Side-chain changes in a minibinder against Fletchervirus dUTP diphosphatase

The target, dUTP diphosphatase from Fletchervirus: MCVLKTWLEDSNAKLPEISVMGSACYDIFSIEDKTIQPGGFEYVENGVRLIIPDGYYIRFNTRSSLGFIKDLFVYPGILDASWSGNLKVKVYNFGKEPYTIKKGDKYCQFELLKCNESKIENISKDDFDNITKNLVRGNNGGWGSSGK

The starting design, a 72-residue minibinder: SRRPGDLTPAEIRNFEENFAAIFAYLERMRRNPQHRRSWRSEHRIYMRARRRFKRMVREQAEQQARDRASGR

The two are predicted to dock like this:
């Protein structure tokens, strides 16, 4: 069982709560009132820091009640084990009226996920072209190679 | 004058730009099997919000056209 060691660095912060028994989703609470204008976004503070274990990351999710009823959308950002700052949560308002997230509201979820094991290898353009030469439009030197 | 609650052209542009940015991110999530469950949930929320936005803009434009025709 993985334990997320958590620091509540604000006196108004609340410990993240499992949203559904047996799920890996945790609800996060706002420590502030934040108004988000129609079509815009804001960062909303929660006062939480996590020690994310090596080989893991978190991803933010929109709470379905807020998404379907209030037309809010949480940018599904990723924080990995190198992050020890505040959980940075970006919230969009896709409704036509200003929406205020109130202090103490559950406004976001995150999931704890395992990283896939992989290596990233830098290869030359010649190697890339040779590997991809049977891909009709995919081996034209890639995105942003014009004029170089 | 404009009806209460109508979106300004700047607000409409902000919606469209932010929908496009989020769609690009959702497409990356869809390609990763580890994110498939989260993708389904976020995609459903996104599509609902986007459909409502498109309908709202269309209805707003139609009402503004009626207002102009009546001299309002």
């Amino acid at each position: 069982m993985c334990v997320l060691k958590t620091w509540l660095e604000d006196s108004n912060a609340k410990l993240p709560e499992i949203s559904v028994m047996g799920s890996a989703c945790y609800d996060i609470f706002s420590i502030e009132d934040k108004t988000i204008q129609p079509g815009g976004f804001e960062y909303v503070e929660n006062g939480v820091r996590l020690i994310i274990p090596d080989g893991y990351y978190i991803r933010f999710n929109t709470r379905s009640s807020l998404g379907f009823i209030k037309d809010l959308f949480v940018y599904p950002g990723i924080l990995d084990a190198s992050w020890s700052g505040n959980l940075k949560v970006k919230v969009y308002n896709f409704g036509k009226e200003p929406y205020t997230i109130k202090k103490g509201d559950k406004y976001c979820q995150f999931e704890l996920l395992k990283c896939n094991e992989s290596k990233i290898e830098n290869i030359s353009k010649d190697d890339f072209d040779n590997i991809t030469k049977n891909l009709v439009r995919g081996n034209n030197g890639g995105w942003g190679s014009s004029g170089k | 004058s404009r009806r209460p609650g109508d979106l300004t052209p700047a607000e409409i542009r902000n919606f469209e730009e932010n929908f496009a940015a989020i769609f690009a991110y959702l497409e990356r999530m869809r390609r990763n099997p580890q994110h498939r469950r989260s993708w389904r949930s976020e995609h459903r929320i996104y599509m609902r919000a986007r459909r409502r936005f498109k309908r709202m803009v269309r209805e707003q434009a139609e009402q503004q056209a009626r207002d102009r025709a009546s001299g309002r």

The site on the target spanned several strands and neighbouring loop and helical segments. It offered aromatic residues (Y57, F68, F73, Y75, Y92, F94) alongside charged ones (R59, D71, K90, E111), and the binder met it mainly with two helices and their connecting loop. All effects on binding described here were estimated from computed structures and have not been tested by experiment.

1. The Q34->K variant was predicted to bind less avidly than the starting design. In the binder's connecting loop, Q34 had hydrogen-bonded to the backbone of target K114. The longer, charged lysine may have been unable to keep that bond, but the variant could not be placed reliably on the target.

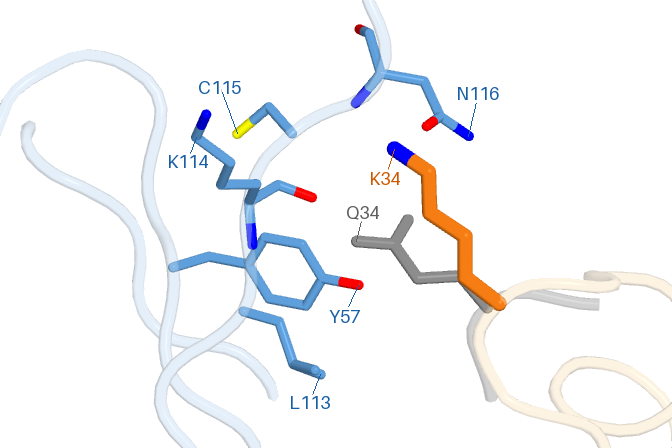
Q34->K laid onto the earlier pose near target L113 and K114, with the old side chain gray, the new one orange and target residues blue. These views use one predicted model apiece and draw its polar contacts as dashes; the discussion ignores those that don't recur across predictions.

2. Changing R44->D and I45->Q together in helix 2 gave a looser predicted binder than the start. Both original residues had rested against target F68, and I45 also against target T62 and G67. The new arrangement was uncertain. Less nonpolar surface against the ring was a plausible cause, though neither change could be blamed alone.

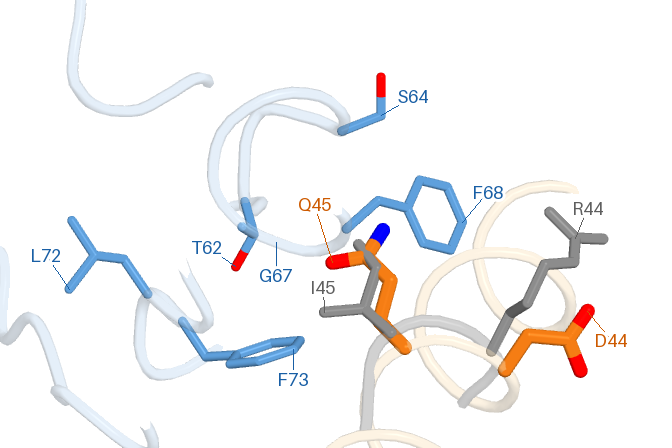
R44->D and I45->Q beside target T62, G67 and F68.

3. Compared with the start, the binder carrying H35->L showed a predicted loss of affinity. Loop residue H35 had hydrogen-bonded to target Y57 and R59, which a leucine side chain cannot do. No dependable binding geometry emerged, but the starting interface may have relied on those bonds.

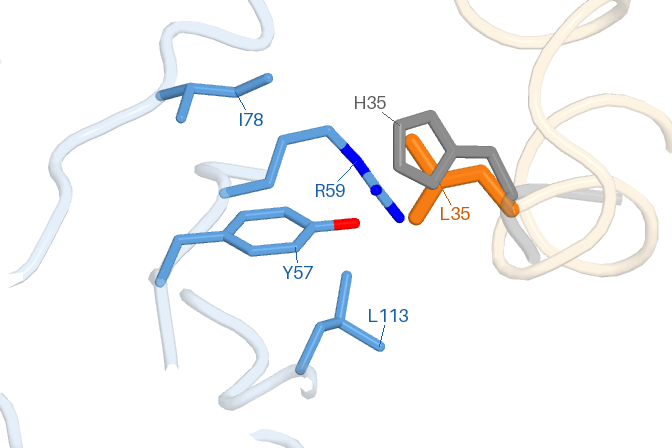
H35->L overlaid on the earlier pose near target Y57, R59 and L113.

4. Given R37->W and E42->V, binding was expected to be diminished relative to the start. In helix 2, R37 had formed a salt bridge with target E111, while E42 had hydrogen-bonded to the side chain and backbone of target T62. Neither hydrophobic replacement offered that chemistry, although the modelled complex was too uncertain to show which mattered.

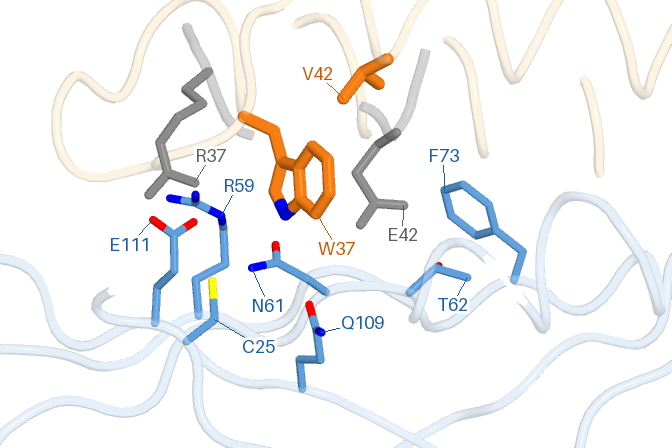
R37->W and E42->V placed on the earlier pose near target T62, F73 and E111.

5. The H35->A variant was predicted to bind less avidly than the start, which remained the best design so far. Its position on the target was unresolved. Since both small alanine and bulky leucine fared worse here, the loss of histidine's bonds to target Y57 and R59 seemed a likelier cause than crowding.

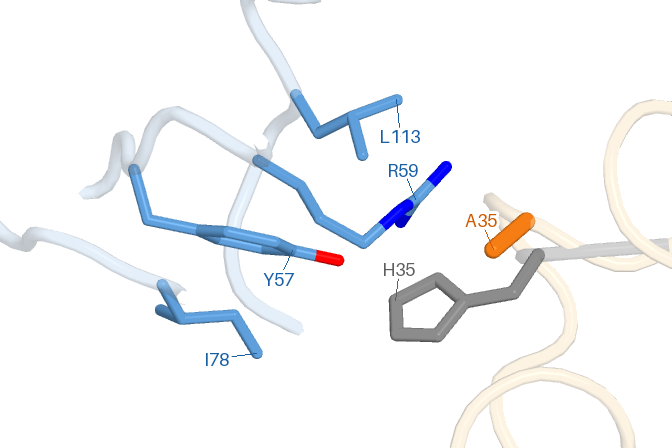
H35->A superimposed on the earlier pose near target Y57 and R59.

6. With I45->L, the binder was computed to be about as tight as the start, and the change was not kept. Leucine preserved the packing against target T62, G67 and F68 and also reached F73. Elsewhere, binder I22 gained contact with target Y75, while binder R48 lost its salt bridge to target D71. Either branched hydrocarbon appeared to suit this patch.

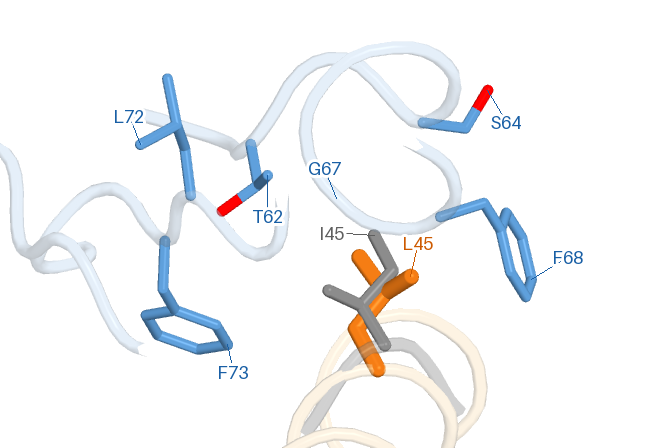
I45->L among target T62, G67, F68 and F73.

7. Compared with the start, the binder carrying Y25->E and E42->Q showed a large gain in predicted affinity and became the best design so far. In helix 1, Y25 had lain against target Y75 and P76 and hydrogen-bonded to the P76 backbone. E25 kept the packing, but instead hydrogen-bonded to Y75 and formed a salt bridge with target R59. Q42 retained the bonds to target T62 and exchanged contact with target F73 for N61. Binder I45 and Y46 gained contacts with target S64 and F73 respectively, while binder S38 lost its bond to R59. The new charge pair and a neutral amide beside the target backbone could both have helped.

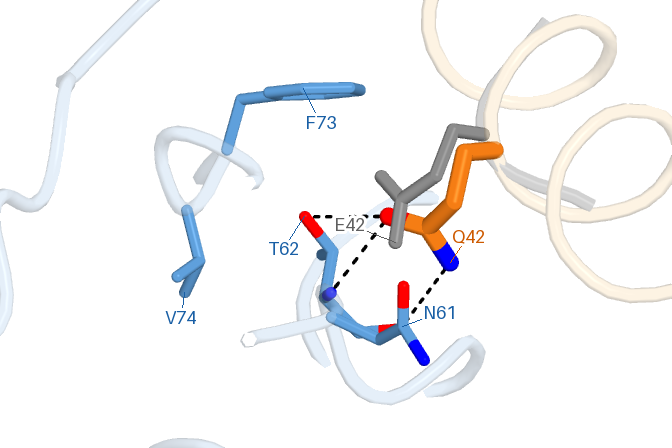
E42->Q beside target N61, T62 and F73.

8. Given A21->E on that new design, binding was expected to improve, and the change was carried forward. The helix 1 alanine had only grazed target Y75. Glutamate lay along that ring, formed a salt bridge with target K90 and hydrogen-bonded to target Y92. Reaching these partners apparently outweighed the lost contact between binder I45 and target S64.

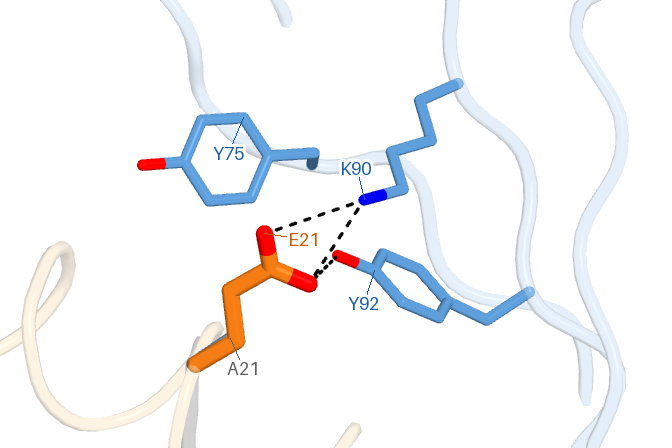
A21->E with target Y75, K90 and Y92.

9. The variant with H35->L and Q42->N was predicted to bind less avidly than the best design so far. L35 gave up the bonds to target Y57 and R59 and scarcely reached the surface. N42, a methylene shorter than glutamine, hydrogen-bonded to target N61 but lost its hold on T62. Either loss could have contributed.

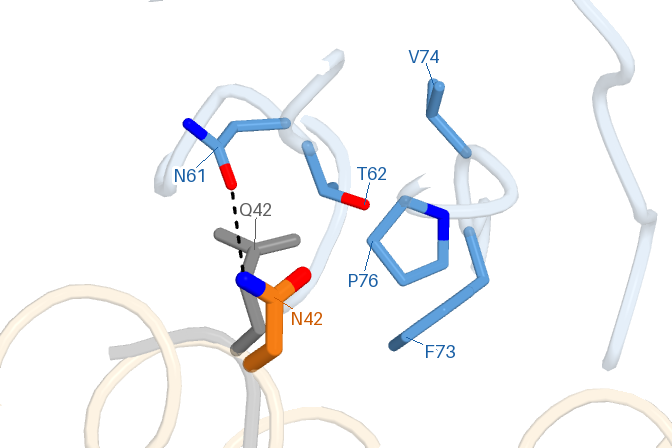
Q42->N near target N61 and T62.

10. Changing R48->Y and A49->L gave a tighter predicted binder, which became the best design so far. In helix 2, Y48 kept arginine's packing and backbone hydrogen bond with target F68 but gave up the salt bridge to target D71. Where A49 had touched only target F94, leucine also reached D71 and F73, and binder L7 regained contact with target K96. Fuller coverage of the aromatic surface was a plausible explanation, though the changes were not tested separately.

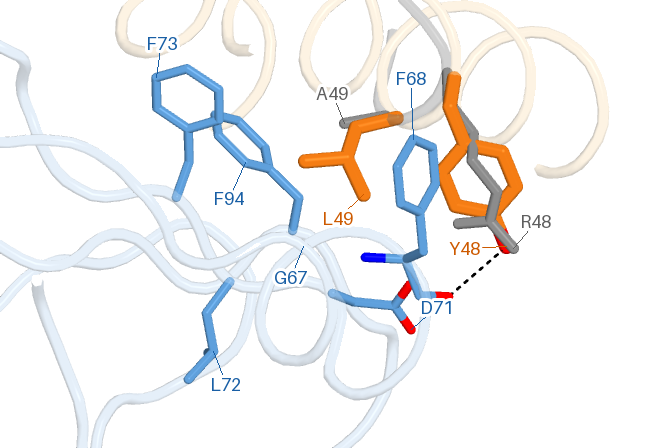
R48->Y and A49->L beside target F68, D71, F73 and F94.

11. Compared with the best design so far, the binder carrying I22->L showed essentially no change in predicted affinity, so I22 stayed. Both side chains reached from helix 1 to target F73, Y92 and F94. Leucine also touched target Y75, to no evident benefit, suggesting that isoleucine already covered these rings adequately.

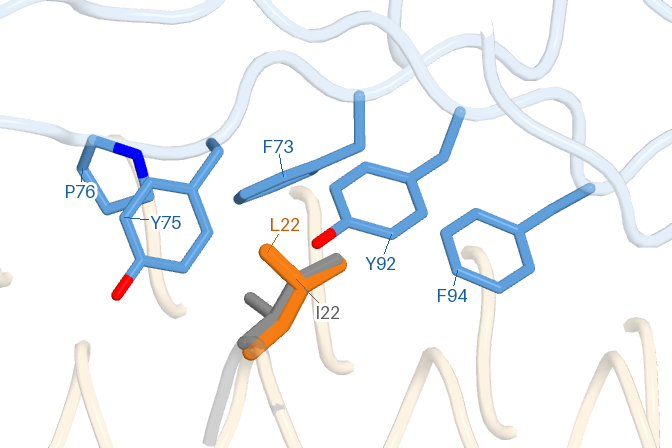
I22->L among target F73, Y75, Y92 and F94.

12. Given F15->H, binding was expected to be largely unaltered, and F15 was retained. Histidine preserved this helix 1 position's packing against target P38, G39 and F94 and added hydrogen bonds to the target backbone at G39, F94 and G95. Binder R52 gained packing against target D71, while binder L49 lost contact with target F94. The new bonds may only have repaid the cost of stripping water from a more polar ring.

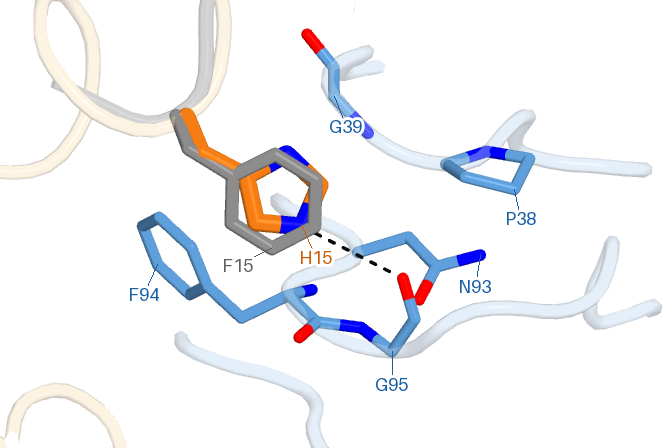
F15->H near target P38, G39, F94 and G95.

13. The variant with N14->R and H35->L was predicted to bind much as the best design so far did, and was not adopted. In helix 1, R14 touched target G39 just as asparagine had. L35 traded the bonds to target Y57 and R59 for packing against target L113, and binder Q34 lost its bond to target K114. Unlike the start, this design may have had enough support elsewhere to spare histidine, although compensation by R14 was not excluded.

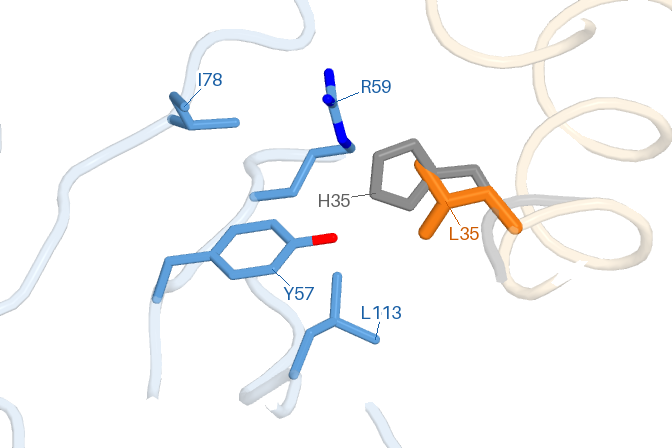
H35->L with target Y57, R59 and L113.

14. With H35->L and I45->M, the binder was computed to be about as tight as the best design so far, which stood. L35 again lacked histidine's hydrogen bonds but leaned on target R59 and L113, and binder Q34 also met L113. M45 kept contact with target T62 and F68, exchanging G67 and F73 for S64. The new packing may have balanced what was lost.

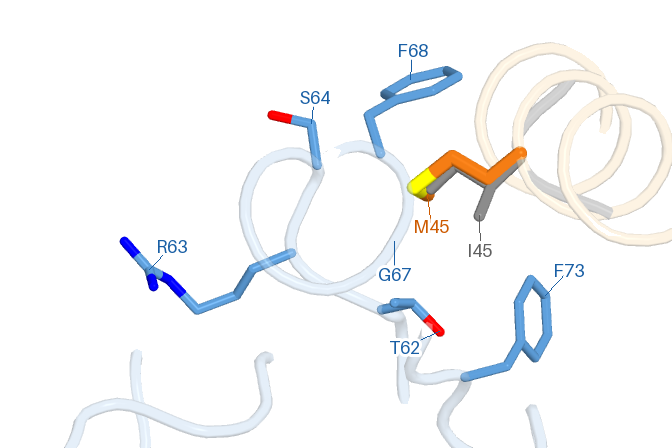
I45->M beside target T62, S64 and F68.

15. Compared with the best design so far, the binder carrying I22->R and Q34->L showed a large loss of predicted affinity. I22 had nestled against target F73, Y92 and F94, and Q34 had bonded to the backbone of target K114. Burying a charge among those rings would probably be costly, but with no trustworthy structure for the variant and a second change present, that remained an inference.

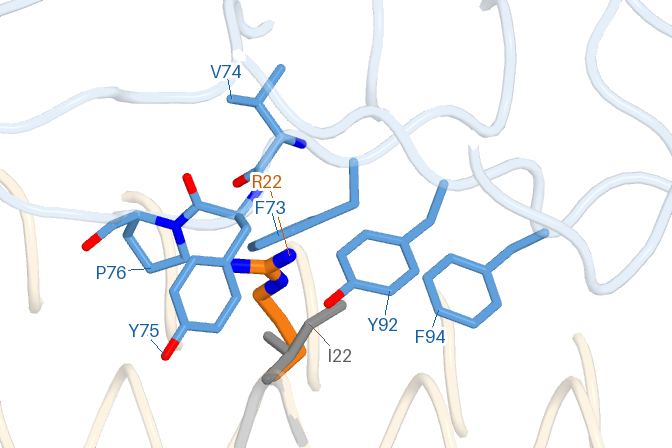
I22->R laid onto the earlier pose among target F73, Y92 and F94.

16. Given E25->D and Y46->F, binding was expected to be diminished relative to the best design so far. D25 still bonded to target Y75 but lost the salt bridge to target R59 and contact with P76, while binder S38 regained its bond to R59. In helix 2, F46 met target F73 as tyrosine had. The contacts thus pointed to aspartate's shorter reach, without isolating it.

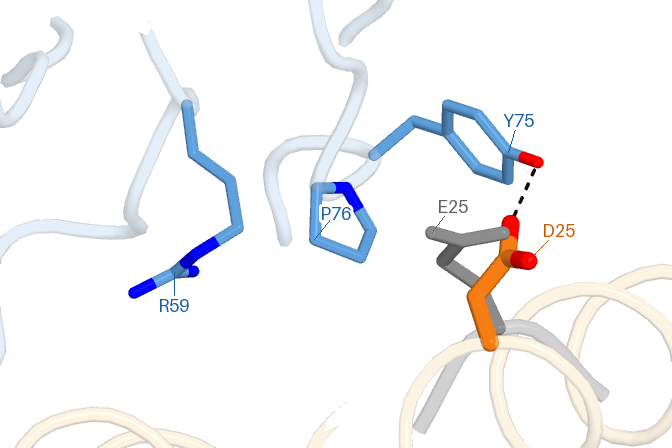
E25->D near target R59, Y75 and P76.

17. The Y48->W variant was predicted to bind about as avidly as the best design so far, so Y48 remained. Tryptophan still rested against target F68 but lost the hydrogen bond to its backbone. Either that bond contributed little or the larger ring made up for it.

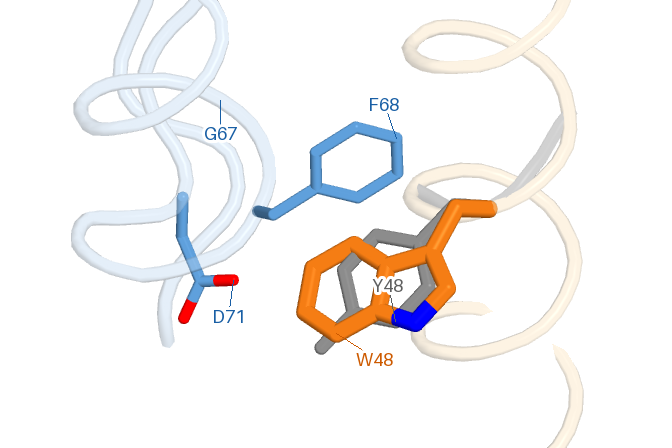
Y48->W beside target G67, F68 and D71.

18. Changing L7->K and R37->V left the binder about as tight in the model as the best design so far, and neither was kept. In the N-terminal loop, K7 preserved leucine's packing against target K96 and added a bond to its backbone. Neither R37 nor V37 made a lasting target contact in this design. Binder Q34 gained contact with target L113, while binder N14 lost contact with target G39.

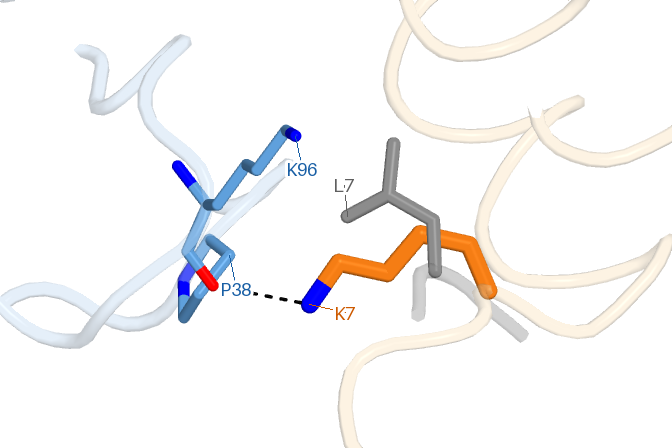
L7->K near target P38 and K96.

The best design overall was variant 10, which combined A21->E, Y25->E, E42->Q, R48->Y and A49->L and was predicted to bind far better than the start.

Its sequence: SRRPGDLTPAEIRNFEENFAEIFAELERMRRNPQHRRSWRSQHRIYMYLRRRFKRMVREQAEQQARDRASGR

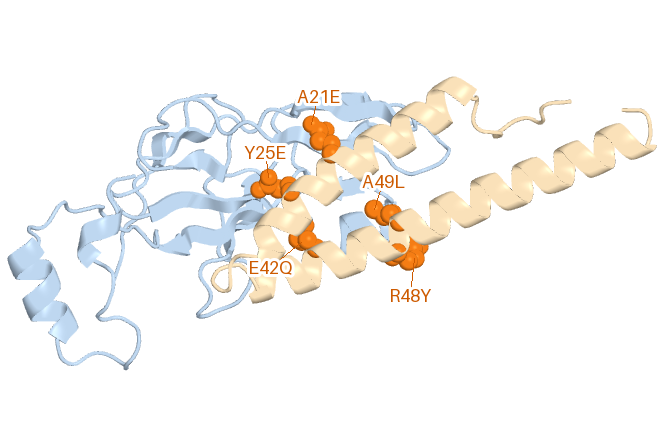
The whole final complex, with the target pale blue, the binder pale orange and side chains that differ from the start as orange spheres.

Taken together, the predictions favored a binder that covered the target's aromatic surface and paired with the charges beside it. Binder F15, F19, I22, I45, Y46, Y48 and L49 supplied much of the packing around target F68, F73, Y92 and F94. Isoleucine or leucine served at binder positions 22 and 45, phenylalanine or histidine at 15, and tyrosine or tryptophan at 48 alongside leucine at 49. For polar contacts, the predictions favored glutamates at 21 and 25, long enough to reach target K90 and R59, and glutamine at 42 against target T62. In the binder's loop, Q34 and H35 were the safest choices, although leucine at 35 was tolerated in some combinations on the stronger interface.

The predictions disfavored lysine at 34 and, on the evidence of paired changes only, arginine at 22, aspartate at 44 with glutamine at 45, shorter side chains at 25 or 42, and hydrophobic valine at 42. Extra hydrogen bonds from positions 7 and 15 to the target backbone brought no predicted gain.